Swapping side chains on a minibinder for a YbaB/EbfC protein

The target, a YbaB/EbfC DNA-binding family protein from Pseudonocardiaceae: MTVPGDLLGGDPAEVERGLDQWVAGFERRAEAYQQLHQRVEGVRISATSPNGVVTVTVDAEGSLVDAKFTDQLGRTTPDELSRQLLLAVNQAKAQITPRVREIAGDTLGEDGAERIAGYYAQKFTATVEPPPRPPRPHRPPDDDSVEDSVFDSD

The starting binder, 87 residues long: MSRRRRRRRRREIRRRIKEILEEFGEDFEERLLEAFLAGSEVAPAIMLEPIDKILDKMKEMPGDEIGRIVIKKLDKLKEEYEAERRR

Folding the sequences together gives this model.
Amino acid sequence: MTVPGDLLGGDPAEVERGLDQWVAGFERRAEAYQQLHQRVEGVRISATSPNGVVTVTVDAEGSLVDAKFTDQLGRTTPDELSRQLLLAVNQAKAQITPRVREIAGDTLGEDGAERIAGYYAQKFTATVEPPPRPPRPHRPPDDDSVEDSVFDSD
Amino acid sequence: MSRRRRRRRRREIRRRIKEILEEFGEDFEERLLEAFLAGSEVAPAIMLEPIDKILDKMKEMPGDEIGRIVIKKLDKLKEEYEAERRR
């Protein structure tokens, strides 16, 4: 929001008109931020995991607000389900920054969109790391099992 | 006091007024952004502190016709935000 360019040299009537426009401008800016807040608060982003077992929904904070499972669940091990869930969350989270940038562009304009996107990109730059690949067979943990390496056939 | 010296002093006062208003605009934008990043609505009380701060700075300056117009506009704006807070 900029100060009127003729403030230093304009006559009092011109200055007063410029100040009226300046006040109206910052009031419009406050309203634009309120609209941004309301639209971002309503953001819901859904993503389905690669094998189709789960669809998650996140909000603009990255919080999980819904998860729906399919019949593929009966063909999915618990370890694989954990992997699929985190992949779906990563896919949904990756869409947050572009969605908020678009809303900020609609409400604040391009300069506001870039600034807001910068804050959101830092917040979501580190995607959730995929879980480490489990051993080929799913089995209970065994803290001191050296014998398990005898059966390992990578 | 010479006409040239009076014009120079008036120009300096008005330059300082413009700087004060620019600082207000930057502070205002920063507060709006901070409220958004915190997940908060834009509340009238958040806007009153920058207005009070700039009014204090304006009233410390030497008298000037443009400065009085600015103060009057800021006082009116303050009244509007105070009314919204009391609703």

The site spans the target's N-terminal loop, the helical stretch from P12 to E41, and a later helix bearing R115 and Y120. All structures and binding outcomes here are computed, not measured. Swaps always name binder residues, and each mutant is compared with the incumbent, the best design so far.

Binder K18 and E22 both rest on target V3. How do K18R and E22Q affect affinity?

Prediction: No discernible effect. Both new residues hydrogen-bond to the V3 backbone, to no apparent benefit.

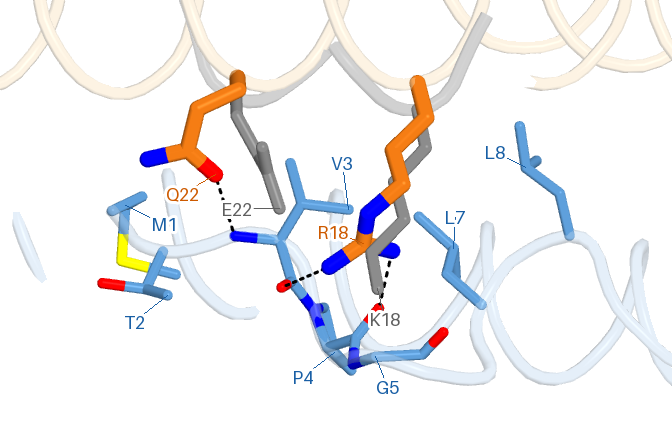
K18R and E22Q near target V3, with old side chains gray, new ones orange and target residues blue. These views use one predicted model apiece and draw its polar contacts as dashes; some don't hold up in repeat predictions, and the text doesn't count them.

Binder R14 grazes target L8 and G10, while L77 meets target V23. Are R14L and L77M a help or a hindrance?

Prediction: Neither, really. L14 stays peripheral, and methionine seems to offer V23 much the same greasy contact as leucine.

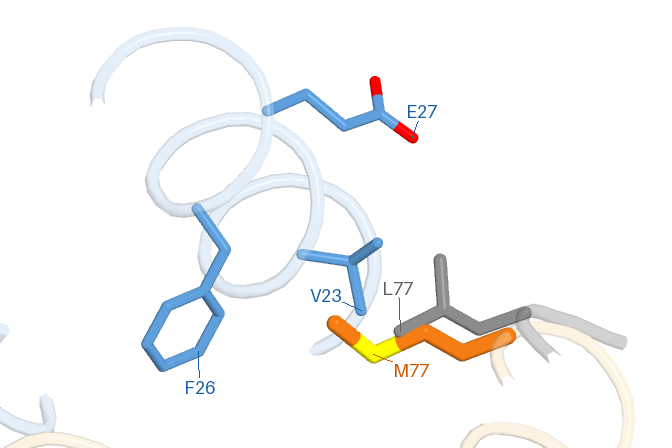
L77M beside target V23, F26 and E27.

Binder G39 skims target H37, and V70 sits against target L19. Do G39Y and V70W reduce affinity?

Prediction: Yes, sharply. The mutant has no reliable modelled pose, so contacts cannot explain the loss.

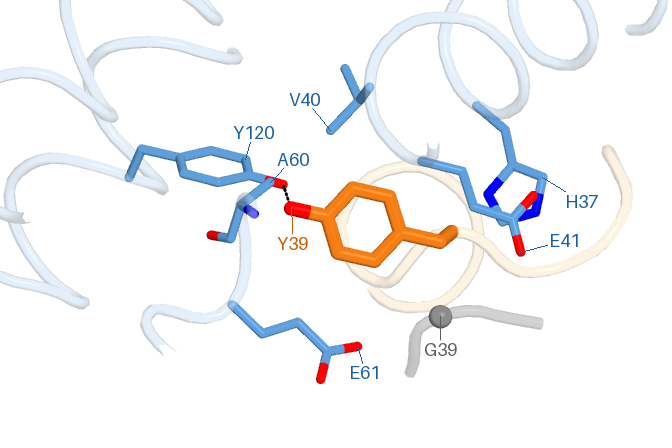
G39Y near target H37, E41 and E61.

Binder L32 lies across target R29, A30 and Y33, while L74 hardly reaches target W22. Would L32E with L74R help or hurt?

Prediction: Hurt, badly. E32 keeps only Y33, R74 finds no steady partner, and binder V42 loses its backbone hydrogen bond to target Q34. Charge may be unwelcome at these formerly nonpolar positions.

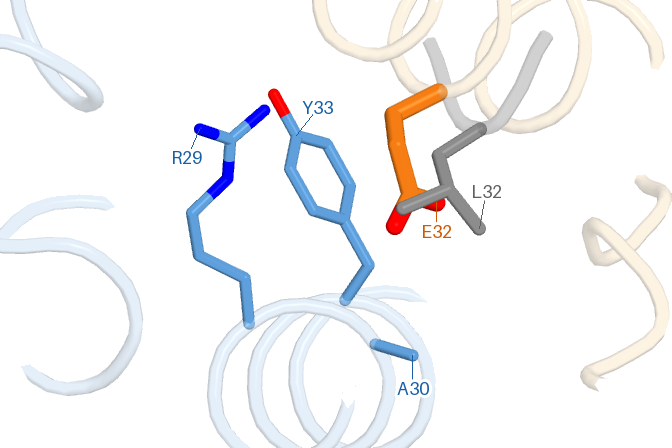
L32E beside target R29, A30 and Y33.

Binder F28 leans on target F26, and E80 sits near the like-charged target E27. With F28Y and E80K, would binding remain the same?

Prediction: Yes, roughly. Y28 hydrogen-bonds to the F26 backbone and K80 forms a salt bridge with E27, but such bonds may barely repay the water they displace.

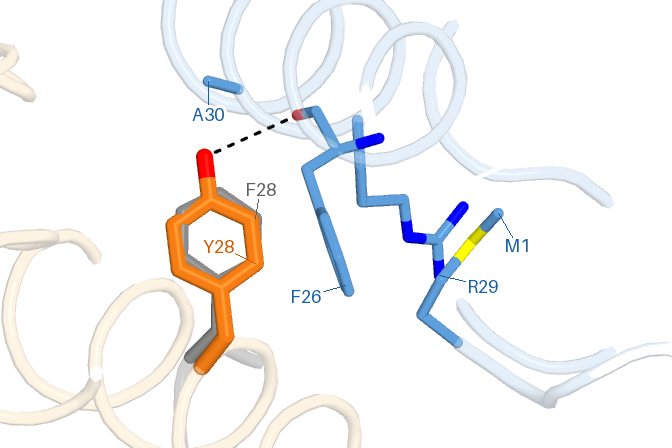
F28Y beside target M1 and F26.

Binder L21 touches target W22, and F28 touches target F26. Is binding worse or better with L21Y and F28H?

Prediction: Worse. Y21 reaches further, adding target V3, L7 and L19, and H28 keeps F26. Histidine may be too polar there, or tyrosine too bulky.

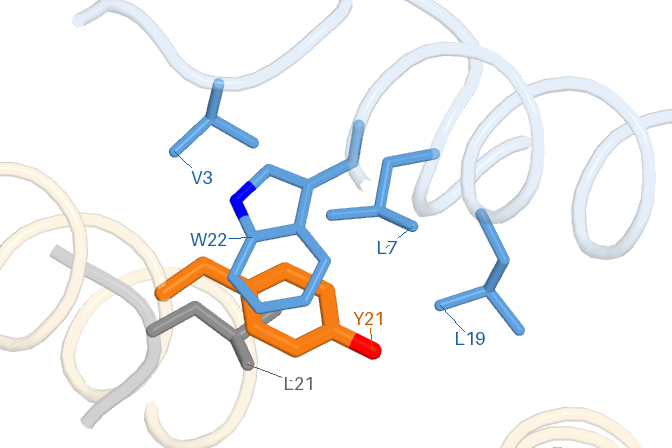
L21Y among target V3, L7, L19 and W22.

Binder E41 contacts target H37, and V70 contacts target L19. What do E41Y and V70W do to affinity?

Prediction: It falls steeply. Y41 keeps H37 and W70 adds target L7, but binder K18 leaves target V3. Both mutants carrying V70W fare very poorly, suggesting crowding, though the swap is never tried alone.

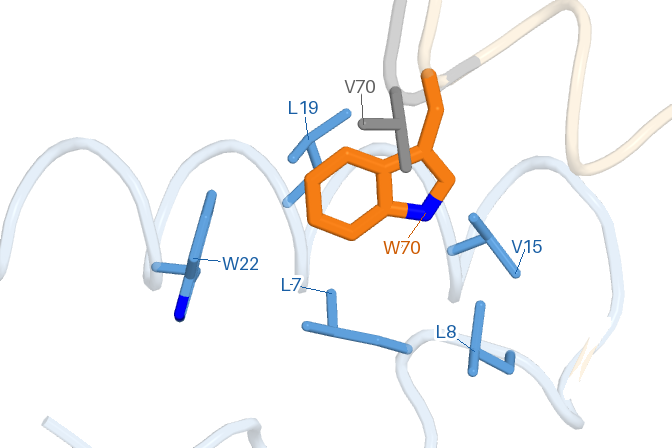
V70W near target L7, L19 and W22.

Binder L32 covers target R29, A30 and Y33; L33 touches target Y33 and R115; and L37 meets target Y119. What is the verdict on L32F, L33F and L37F?

Prediction: A hindrance. F33 and F37 reach target I116, but F32 loses R29 and binder F36 slips off Y33. Three added rings may be too many to pack together.

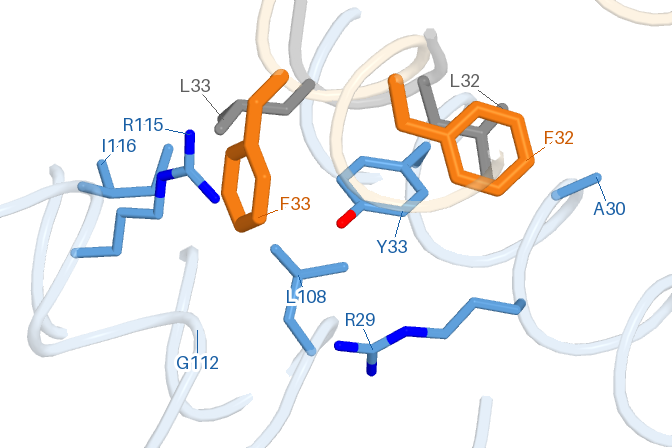
L33F and L32F around target Y33, R115 and I116.

Binder G25 and G39 only brush target M1 and H37, respectively. Do G25A and G39R reduce affinity?

Prediction: No, they raise it, and this mutant becomes the incumbent. A25 nestles against target M1 and F26, while R39 forms salt bridges with target E41 and E61. Alanine may also steady the helix, and either swap could drive the gain.

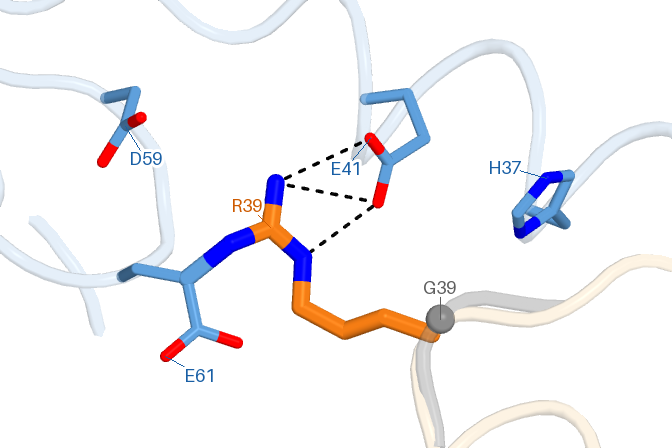
G39R near target H37, E41 and E61.

Binder R39 pairs with target E41 and E61, the binder's own E41 touches target H37, and L77 meets target V23. Would R39Y, E41N and L77I help or hurt?

Prediction: Hurt, greatly. N41 hydrogen-bonds to H37 and I77 keeps V23, but Y39 merely rests on the two glutamates. Losing those salt bridges is a plausible cause.

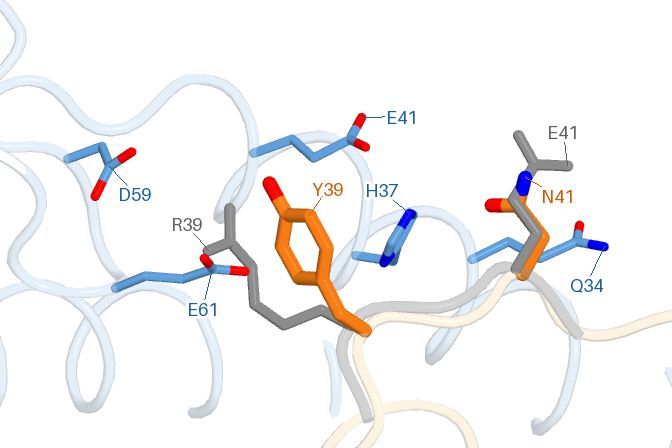
R39Y and E41N near target H37, E41 and E61.

Binder E22 touches target V3; L33 touches target Y33, R115 and I116; and I66 touches target L8 and V15. If E22I, L33A and I66F were the only differences, would binding hold steady?

Prediction: No, it would decrease. I22 keeps V3 and F66 adds target P12, but A33 reaches only Y33, probably leaving a gap beside R115 and I116.

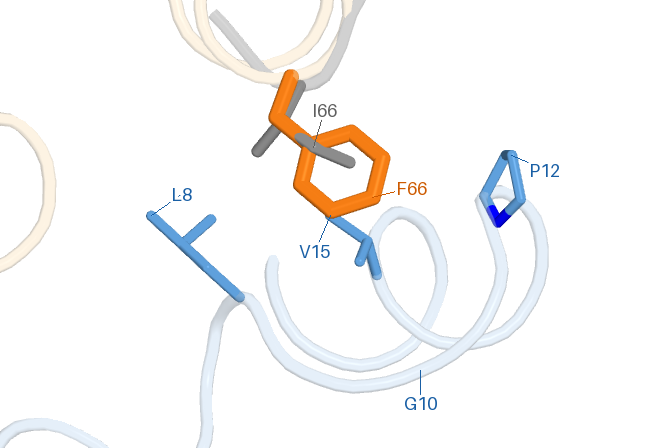
I66F near target L8, P12 and V15.

Binder I17 rests on target L8, and F36 sits among target Y33, L36, H37, V40, I116 and Y120. Is binding worse or better with I17F and F36V?

Prediction: Worse. F17 scarcely meets L8, and V36 retains only Y33 and L36. Valine looks too small for this pocket.

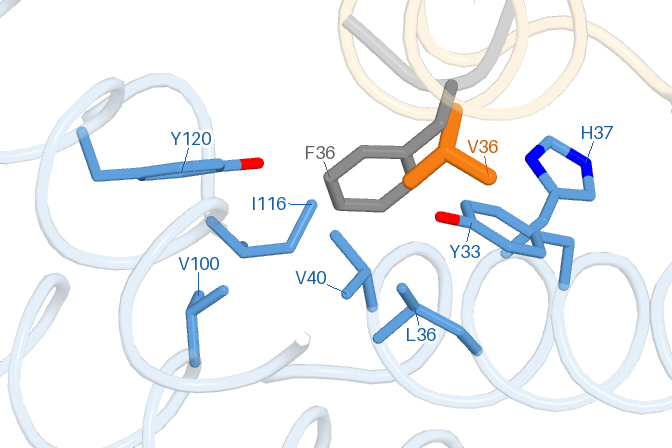
F36V among target Y33, L36, V40, I116 and Y120.

Binder F28 contacts target F26; L33 contacts target Y33, R115 and I116; and S40 grazes target H37. How do F28L, L33F and S40R affect affinity?

Prediction: It increases, making this the new incumbent. L28 touches target M1 as well as F26, F33 keeps the same partners, and R40 stays marginal. Binder E30 gains a salt bridge to R115. L33F also appears in the weaker triple-phenylalanine mutant, so its value may depend on its neighbors, and no single swap earns the credit.

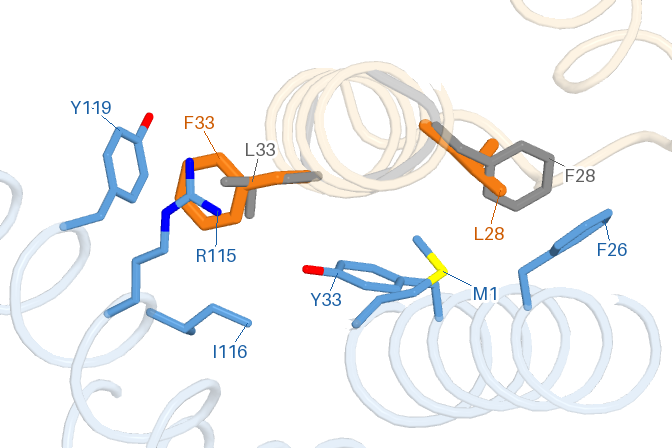
L33F and F28L near target M1, F26, Y33 and I116.

Binder E29 forms a salt bridge with target R29 and a hydrogen bond with target Y33, E30 pairs with target R115, and L32 spans target R29, A30 and Y33. Are E29Q, E30P and L32V a help or a hindrance?

Prediction: A major hindrance. Both salt bridges vanish, Q29 turns to the backbone of target M1, and V32 keeps only Y33. Proline may also distort the helix.

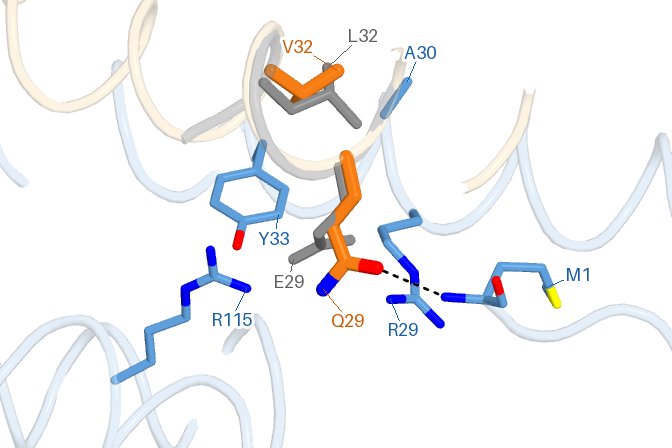
E29Q and L32V near target M1, R29 and Y33.

Binder E29 engages target R29 and Y33, while F33 lies against target Y33, R115 and I116. Do E29P and F33E reduce affinity?

Prediction: Yes, severely. P29 still touches R29 but loses the salt bridge. E33 hydrogen-bonds to Y33 and pairs with R115, which binder E30 gives up. A mid-helix proline and a partly buried charge are both plausible costs.

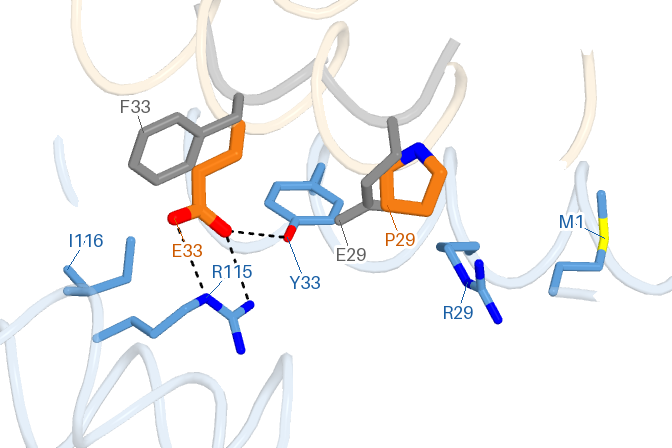
F33E and E29P near target R29, Y33 and R115.

The best design overall carries G25A, F28L, L33F, G39R and S40R, and is predicted to bind better than the start: MSRRRRRRRRREIRRRIKEILEEFAEDLEERLFEAFLARREVAPAIMLEPIDKILDKMKEMPGDEIGRIVIKKLDKLKEEYEAERRR

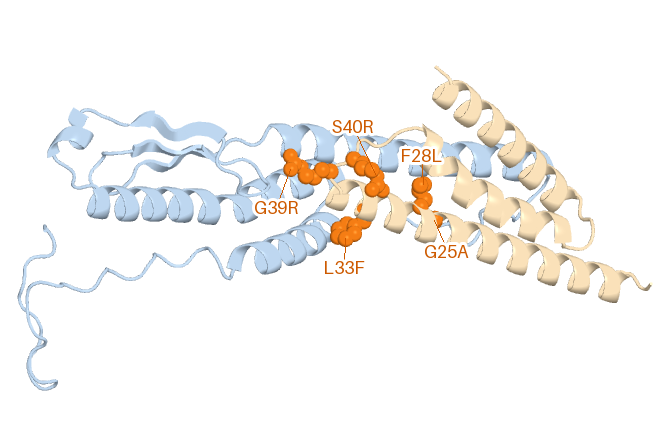
The final complex, with the target pale blue, the binder pale orange and side chains that differ from the start as orange spheres.

What does this target want? The predictions favor a nonpolar core on the binder's first helix: a large ring at 36 reaching target I116 and Y120, leucine at 32, and phenylalanine or leucine at 33 against target Y33. Binder A25 and L28 cover target M1 and F26, while moderately sized I66, V70 and L77 line target V15, L19 and V23. Around that core they favor complementary charges, with binder E29 and E30 facing target R29 and R115, and binder R39 facing target E41 and E61.

They argue against prolines at 29 or 30, small or charged residues at 32 and 33, a small residue at 36, tyrosine at 39 and tryptophan at 70, although each was tried only alongside other swaps. Extra polar bonds from binder positions 18, 22, 28 and 80 bring no predicted gain.